# Mutating a nanobody against a FeoA-like domain

The target was the ferrous iron transporter FeoA-like domain-containing protein.

Target sequence: MSLYDLNLGEKAIIKYINGDDKLTKRLLALGCIEGTEIELKRIAPLGDPIIVNLRGFDLAIRKKDAKNIFLAV

Starting nanobody, numbered sequentially rather than by an antibody scheme: EVQLLESGGGEVQPGGSLRLSCAASGFTFSDYVMSWYRQAPGKQREWVSTIFPGGFTFYAESVKGRFTISRDNAKNTLYLQMSSLRAEDTAVYYCAAVGGDFYVLVYTGEKWYDYWGQGTLVTVKP

Co-folded model of the target and the binder:
Amino acid sequence: MSLYDLNLGEKAIIKYINGDDKLTKRLLALGCIEGTEIELKRIAPLGDPIIVNLRGFDLAIRKKDAKNIFLAV
Amino acid sequence: EVQLLESGGGEVQPGGSLRLSCAASGFTFSDYVMSWYRQAPGKQREWVSTIFPGGFTFYAESVKGRFTISRDNAKNTLYLQMSSLRAEDTAVYYCAAVGGDFYVLVYTGEKWYDYWGQGTLVTVKP
């Protein structure tokens, strides 16, 4: 299950990030690692980007990058 | 070369209105996330509002309901319509831009923006 599959208002735990070293480095700089809780706050009208809360920060993530962030179910 | 040029600042009475413009060049405007920031004398620069490609908007709590961010992609121009202005709104207002191809964006964080204008001064008289 990827972050893009999360429903509005749901929380989940990051399990791993698939393949993209730059996405991984950006998330690490925010303190976001395996085991970090993430909440889906808003979805743009066209589904891209999504807005999530992560460690108290609201951040925008592109649809393509959200599909590479995998969650513990 | 990317350039952002703000205009529309000036003096206004409390309760008045102003519209700020930010003329953009050197990038595909419709693909960029655009924001307004402001800096009052002696204070840190603070986030005011953000507009995403496709028109998705966010506002700082202090301006919500009084300010409206908009964009005209045909004119490569970002706007901030300010109404019900207060003395606390006195600041230099800046526009900022970052590409819509971000991996992750903390859209309220000034360090996440690549391009900045020079600013336009808004003064709300006491």

Every structure and every effect on binding below was a computational prediction, with nothing measured.

## Round 1: F52G

In the binder's CDR2, F52 rested against target P49 and A60, and F52G removed its side chain. Here the mutation was predicted to lower binding. The variant could not be placed reliably on the target. Glycine probably left a nonpolar patch uncovered and made the loop more flexible.

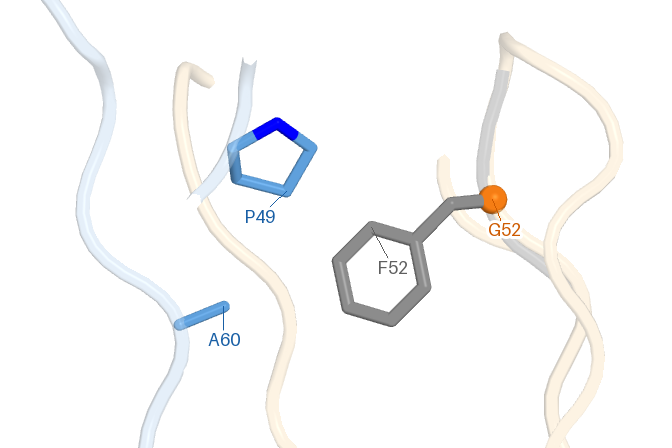
F52G laid onto the parent's pose, with the old side chain gray, the new residue orange and target P49 and A60 blue. Dashes in these pictures mark polar contacts in a single prediction; the description keeps to bonds found in a majority of the models.

## Round 2: F58Y

F58Y added a hydroxyl to a CDR2 ring that lay against target R42 and I51. In this variant, predicted recognition of the target was poorer than in the parent sequence. No dependable pose emerged, although burying a polar group beside an isoleucine could have been costly.

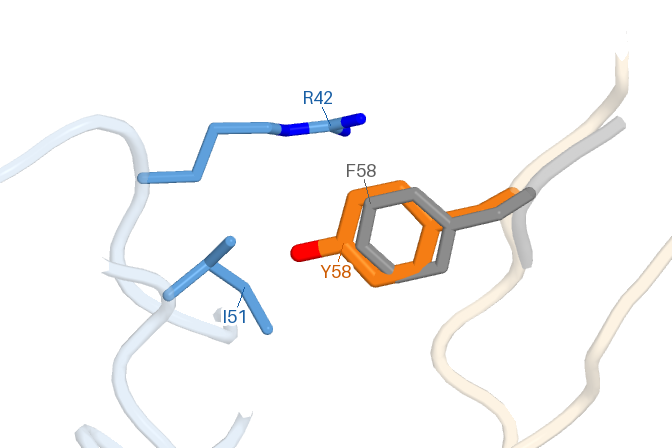
F58Y beside target R42 and I51.

## Round 3: F52I and Y103W

F52I replaced the ring on target P49 and A60, while Y103W enlarged a CDR3 residue touching target D20, K22 and L23. Binding was expected to be weaker than the parent's. The binder's placement was uncertain, and this round alone could not divide the loss between the mutations.

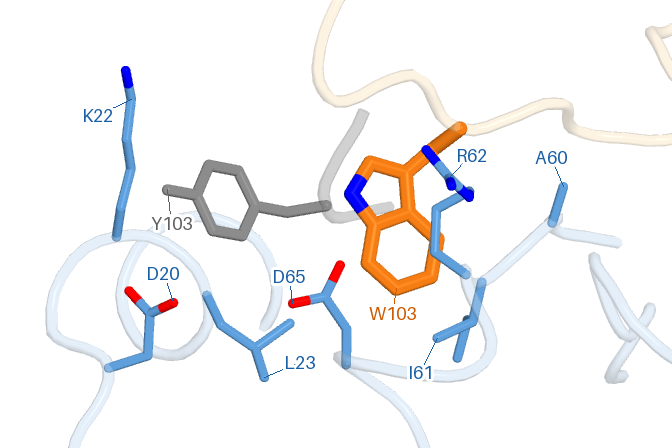
Y103W laid onto the parent's pose, near target D20, K22, L23, R62 and D65.

## Round 4: F52I

F52I alone put a branched aliphatic side chain where the ring had met target P49 and A60. The variant was predicted to show weaker binding than the parent sequence. It had no convincing pose, but the result suggested that hydrophobicity was insufficient here without phenylalanine's size or flat shape.

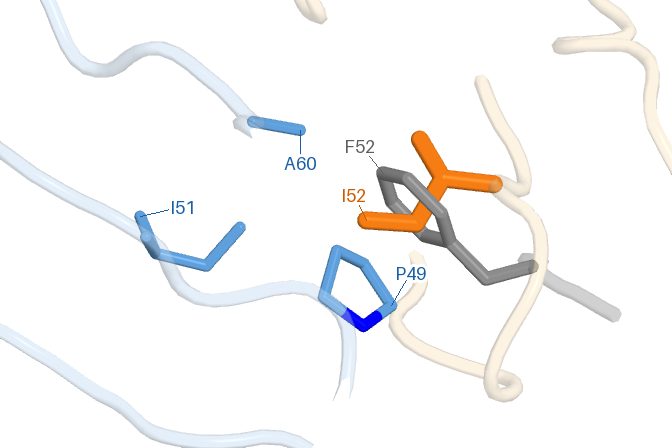
F52I with target P49, I51 and A60.

## Round 5: V106K

V106K introduced a positive charge at a CDR3 position that only grazed target L30, D58 and L59. The computed result was weaker binding, with no well-defined complex. Despite the nearby aspartate, the two leucines may have made this site too greasy for lysine.

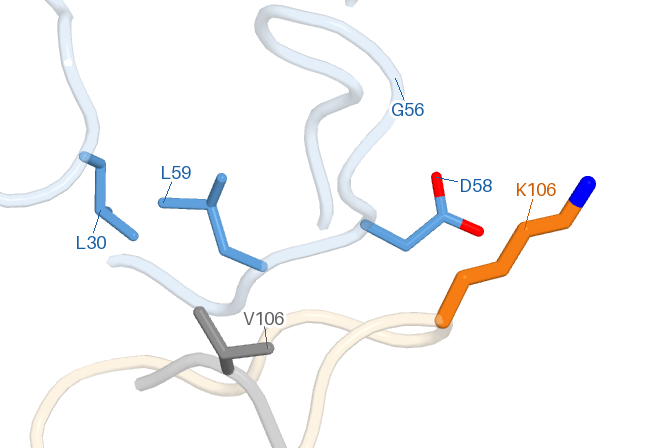
V106K laid onto the parent's pose, near target L30, G56, D58 and L59.

## Round 6: F58L

F58L exchanged the ring against target R42 and I51 for a smaller nonpolar side chain. Here the mutation raised predicted binding, and the variant became the parent sequence.

Binder L58 kept the contact with target I51, and binder Y107 gained one with target L59. Meanwhile binder F56 lost target I43, and the backbone of binder G100 lost its hydrogen bond to target R62. These mixed changes did not clearly explain the gain. Leucine perhaps fitted beside the isoleucine more easily than either aromatic residue.

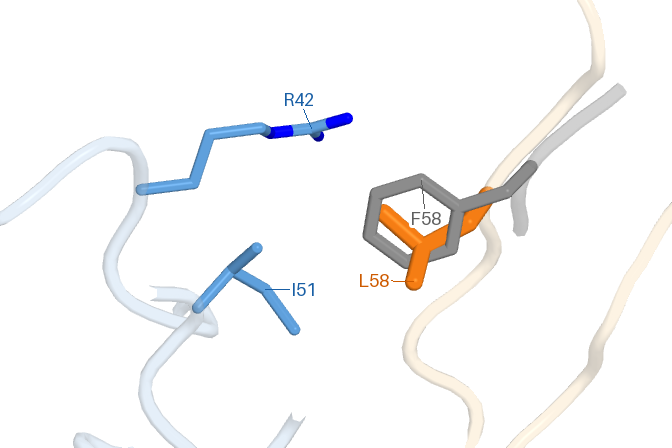
F58L beside target R42 and I51.

## Round 7: L105Y

L105Y enlarged a CDR3 residue whose backbone was hydrogen bonded to that of target A60, in a strand. Modelled recognition of the target was poorer than in the parent sequence.

The backbone bond survived, and binder Y103 reached target D65. However, binder L58 left target I51, binder F102 left target A60, and a backbone hydrogen bond to target R62 shifted from binder D101 to G100. The bulkier side chain probably disturbed packing elsewhere, even though this position bound through its main chain.

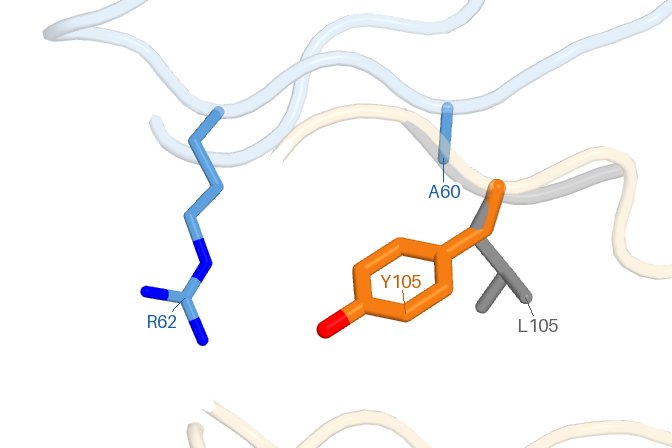
L105Y with target A60 and R62.

## Round 8: V104D

Binder V104 sat between R26 and L27 of a target helix and L59 and I61 of a target strand. For V104D, binding was expected to be far weaker than the parent's. No reliable pose was found. Burying a carboxylate in this largely hydrophobic groove would cost it its water, a penalty the nearby arginine apparently could not repay.

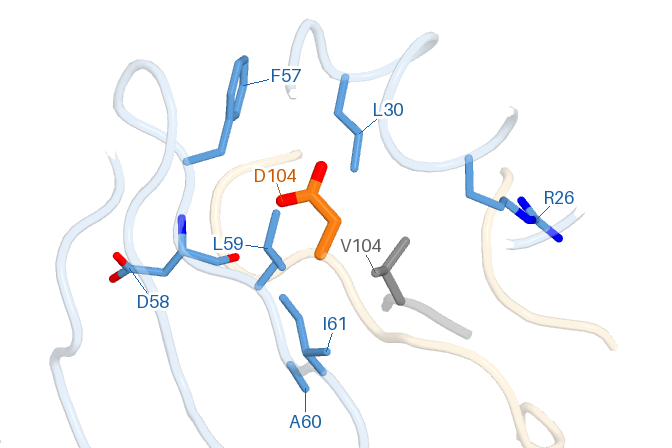
V104D laid onto the parent's pose, near target R26, L30, L59 and I61.

## Round 9: T57D and V106M

T57D changed a CDR2 residue that only brushed target R42, and V106M lengthened a side chain that now rested on target L30. The variant was predicted to show stronger binding than the parent sequence, and both mutations were carried forward.

Binder M106 lay against target F57 and L59, while binder D57 still made little contact with target R42. Methionine plausibly offered reach without the charge that lysine had brought. Aspartate might also have attracted the arginine from a distance, and neither mutation was tested alone.

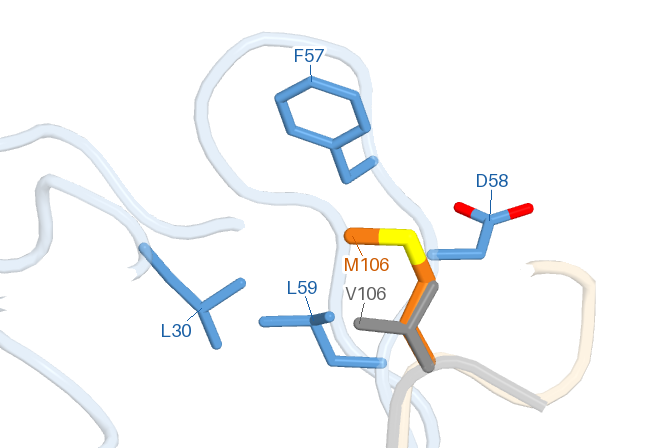
V106M among target L30, F57, D58 and L59.

## Round 10: Y103H

Y103H placed a smaller ring at the CDR3 position that leaned on K22 and L23 of the target helix. The computed result was much tighter binding, and this variant became the parent sequence.

Binder H103 touched target D65 and hydrogen bonded to it, while its backbone paired with that of target R62. Binder V104 also gained contact with target R26, though binder F102 lost target I61. Histidine's compact ring can donate a hydrogen bond to a carboxylate, which probably helped seat the loop against the target backbone.

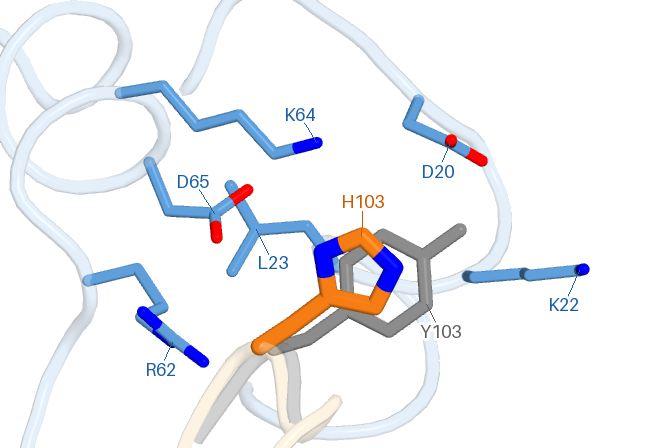
Y103H with target K22, L23, R62 and D65.

## Round 11: H103G and M106F

H103G removed the ring bonded to target D65, and M106F made the residue on target F57 and L59 aromatic. Here the pair lowered predicted binding.

Binder G103 kept the backbone bond to target R62 but lost D65, whereas binder F106 retained methionine's partners. Binder F102 gained a backbone hydrogen bond to target R26 and contact with target I61. The missing histidine was a plausible cause, but the phenylalanine's effect was not isolated.

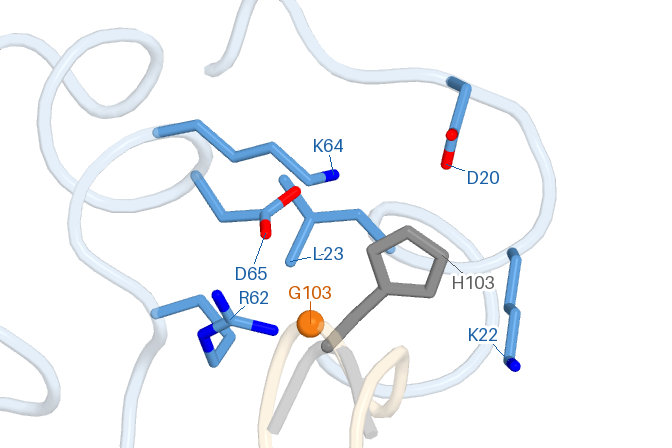
H103G near target K22, L23, R62 and D65.

## Round 12: F52Y

F52Y added a hydroxyl to the ring covering target P49 and A60. Predicted recognition was poorer than in the parent sequence. Tyrosine touched the same residues, so the contacts did not explain the loss. Its hydroxyl may have been poorly accommodated on this nonpolar patch.

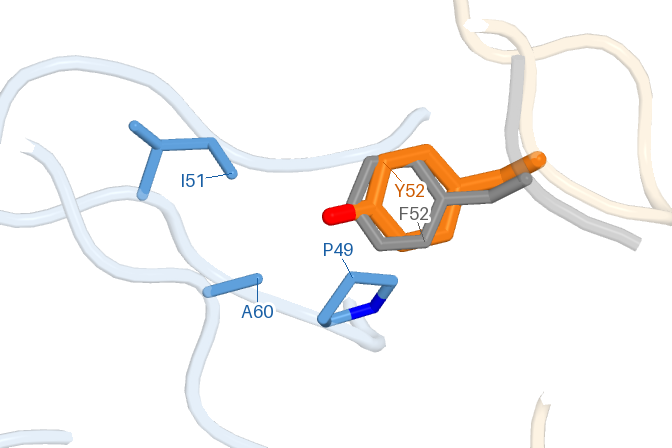
F52Y with target P49, I51 and A60.

## Round 13: F52V and G100P

F52V shrank the side chain on target P49 and A60, and G100P stiffened a CDR3 position whose backbone, in this parent, hydrogen bonded to target R62. Binding was expected to be far weaker than the parent's.

Proline kept that bond, but binder V52 reached only target P49. Binder F56, L58 and F102 lost contact with target P45, I51 and P49, respectively. The ring at 52 may have supported a whole hydrophobic cluster, although strain from proline could also have contributed.

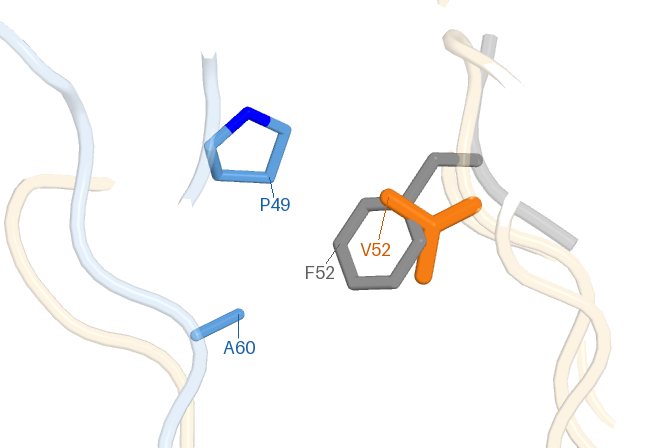
F52V beside target P49 and A60.

## Round 14: Y107K

Y107K replaced a CDR3 ring lying across target strand residues I51, D58 and L59. The variant was predicted to show much weaker binding than the parent sequence.

Lysine found no lasting partner, not even target D58. The loop also rearranged: among other changes, binder H103 lost its backbone bond to target R62, binder V104 left target L59, and binder D101 approached the like-charged target D65. Tyrosine's broad face had probably helped hold CDR3 in position.

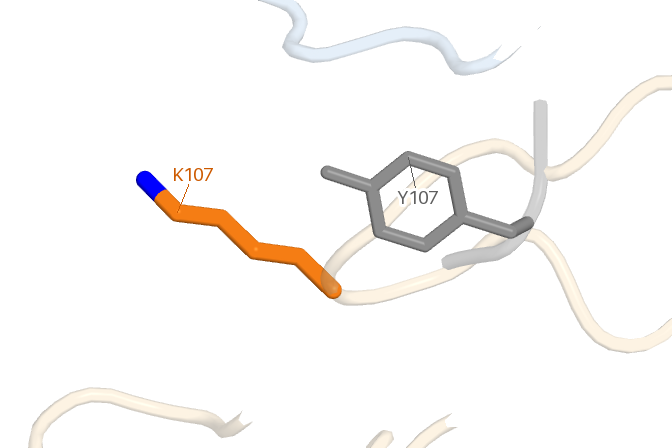
Y107K, with the parent binder laid onto the variant's pose and no target residue near enough to draw.

## Round 15: V104A

V104A trimmed the valine nestled among target R26, L27, L30, L59 and I61. The calculation gave weaker binding. Alanine reached only target L59, presumably leaving the groove underfilled. Together with V104D, this suggested that the site needed both bulk and nonpolar character.

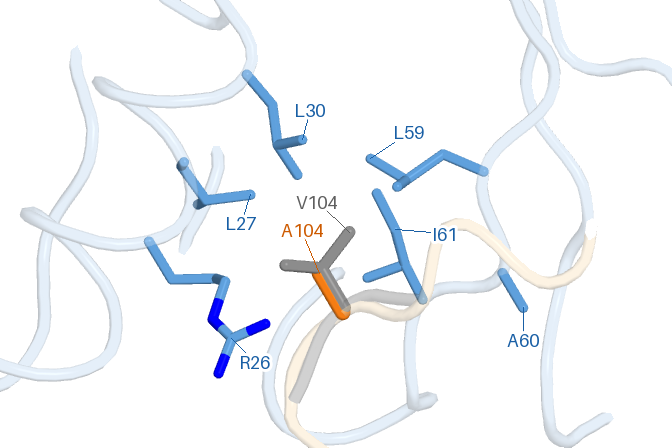
V104A among target R26, L27, L30, L59 and I61.

## Round 16: Y107H

Y107H put a smaller, more polar ring where tyrosine met target I51, D58 and L59. Here the mutation lowered modelled binding.

Histidine held target I51 and D58 but missed L59. Binder V104 lost target R26, while binder F52 gained target I51. A ring seemed to preserve part of the packing that lysine had lost, with tyrosine's larger surface covering the site better.

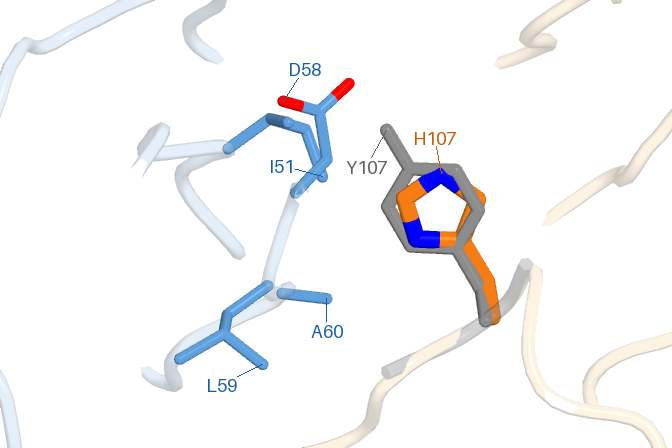
Y107H with target I51, D58, L59 and A60.

## Round 17: F56L and H103G

F56L shrank a CDR2 residue spread over target R42, A44, P45, P49 and I51, and H103G removed the side chain bonded to target D65. Predicted recognition was poorer than in the parent sequence.

Leucine lost target R42 and P45, and glycine kept only the backbone bond to target R62. Binder F102 gained target I61, and the backbone of binder V104 bonded to target R26. Either side-chain loss could have outweighed these gains.

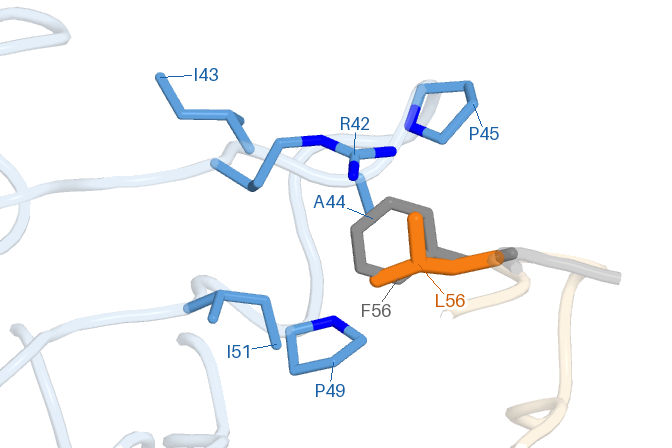
F56L with target R42, A44, P45, P49 and I51.

## Round 18: H103G

H103G alone changed the residue that engaged target D65 and the backbone of target R62. Binding was expected to be weaker than the parent's.

As in round 11, the backbone bond persisted, contact with target D65 vanished, and binder F102 picked up target R26 and I61. With the mutation isolated, the histidine side chain appeared to matter in itself, probably through its hydrogen bond, though glycine's flexibility may also have hurt.

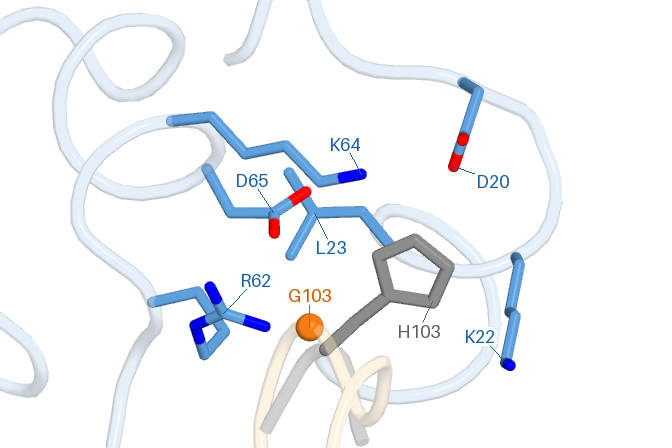
H103G with target D20, R62, K64 and D65.

## What the predictions favored

The best design was that of round 10. It carried T57D, F58L, Y103H and V106M, had a confidently modelled interface, and was predicted to bind far better than the start.

Final sequence: EVQLLESGGGEVQPGGSLRLSCAASGFTFSDYVMSWYRQAPGKQREWVSTIFPGGFDLYAESVKGRFTISRDNAKNTLYLQMSSLRAEDTAVYYCAAVGGDFHVLMYTGEKWYDYWGQGTLVTVKP

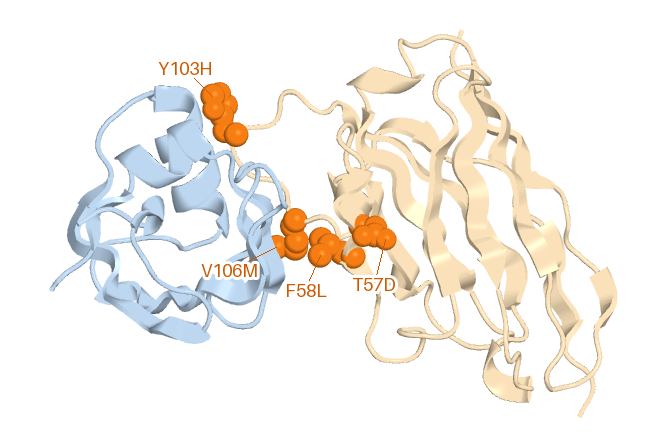
The final complex, with the target pale blue, the binder pale orange and side chains that differ from the start as orange spheres.

The predictions favored a CDR3 that paired its backbone with the target's, binder L105 with target A60 and binder H103 with target R62. At binder position 103, a compact hydrogen bond donor facing target D65 did best. Position 104 called for a nonpolar side chain large enough to fill the groove between helix and strand, and 107 for a broad aromatic ring across target I51, D58 and L59. Methionine at 106 was favored together with aspartate at 57, their separate contributions unresolved.

In CDR2, the predictions preferred phenylalanine at 52, over target P49 and A60, and leucine at 58, beside target I51. Binder F56 covered the target's proline-bearing loop, though it was never changed alone.

The changes to avoid, by these predictions, were aspartate or alanine at binder 104, lysine at 106 or 107, a smaller ring at 107, glycine at 103, loss of the ring at 52, and tyrosine at 52, 58 or 105.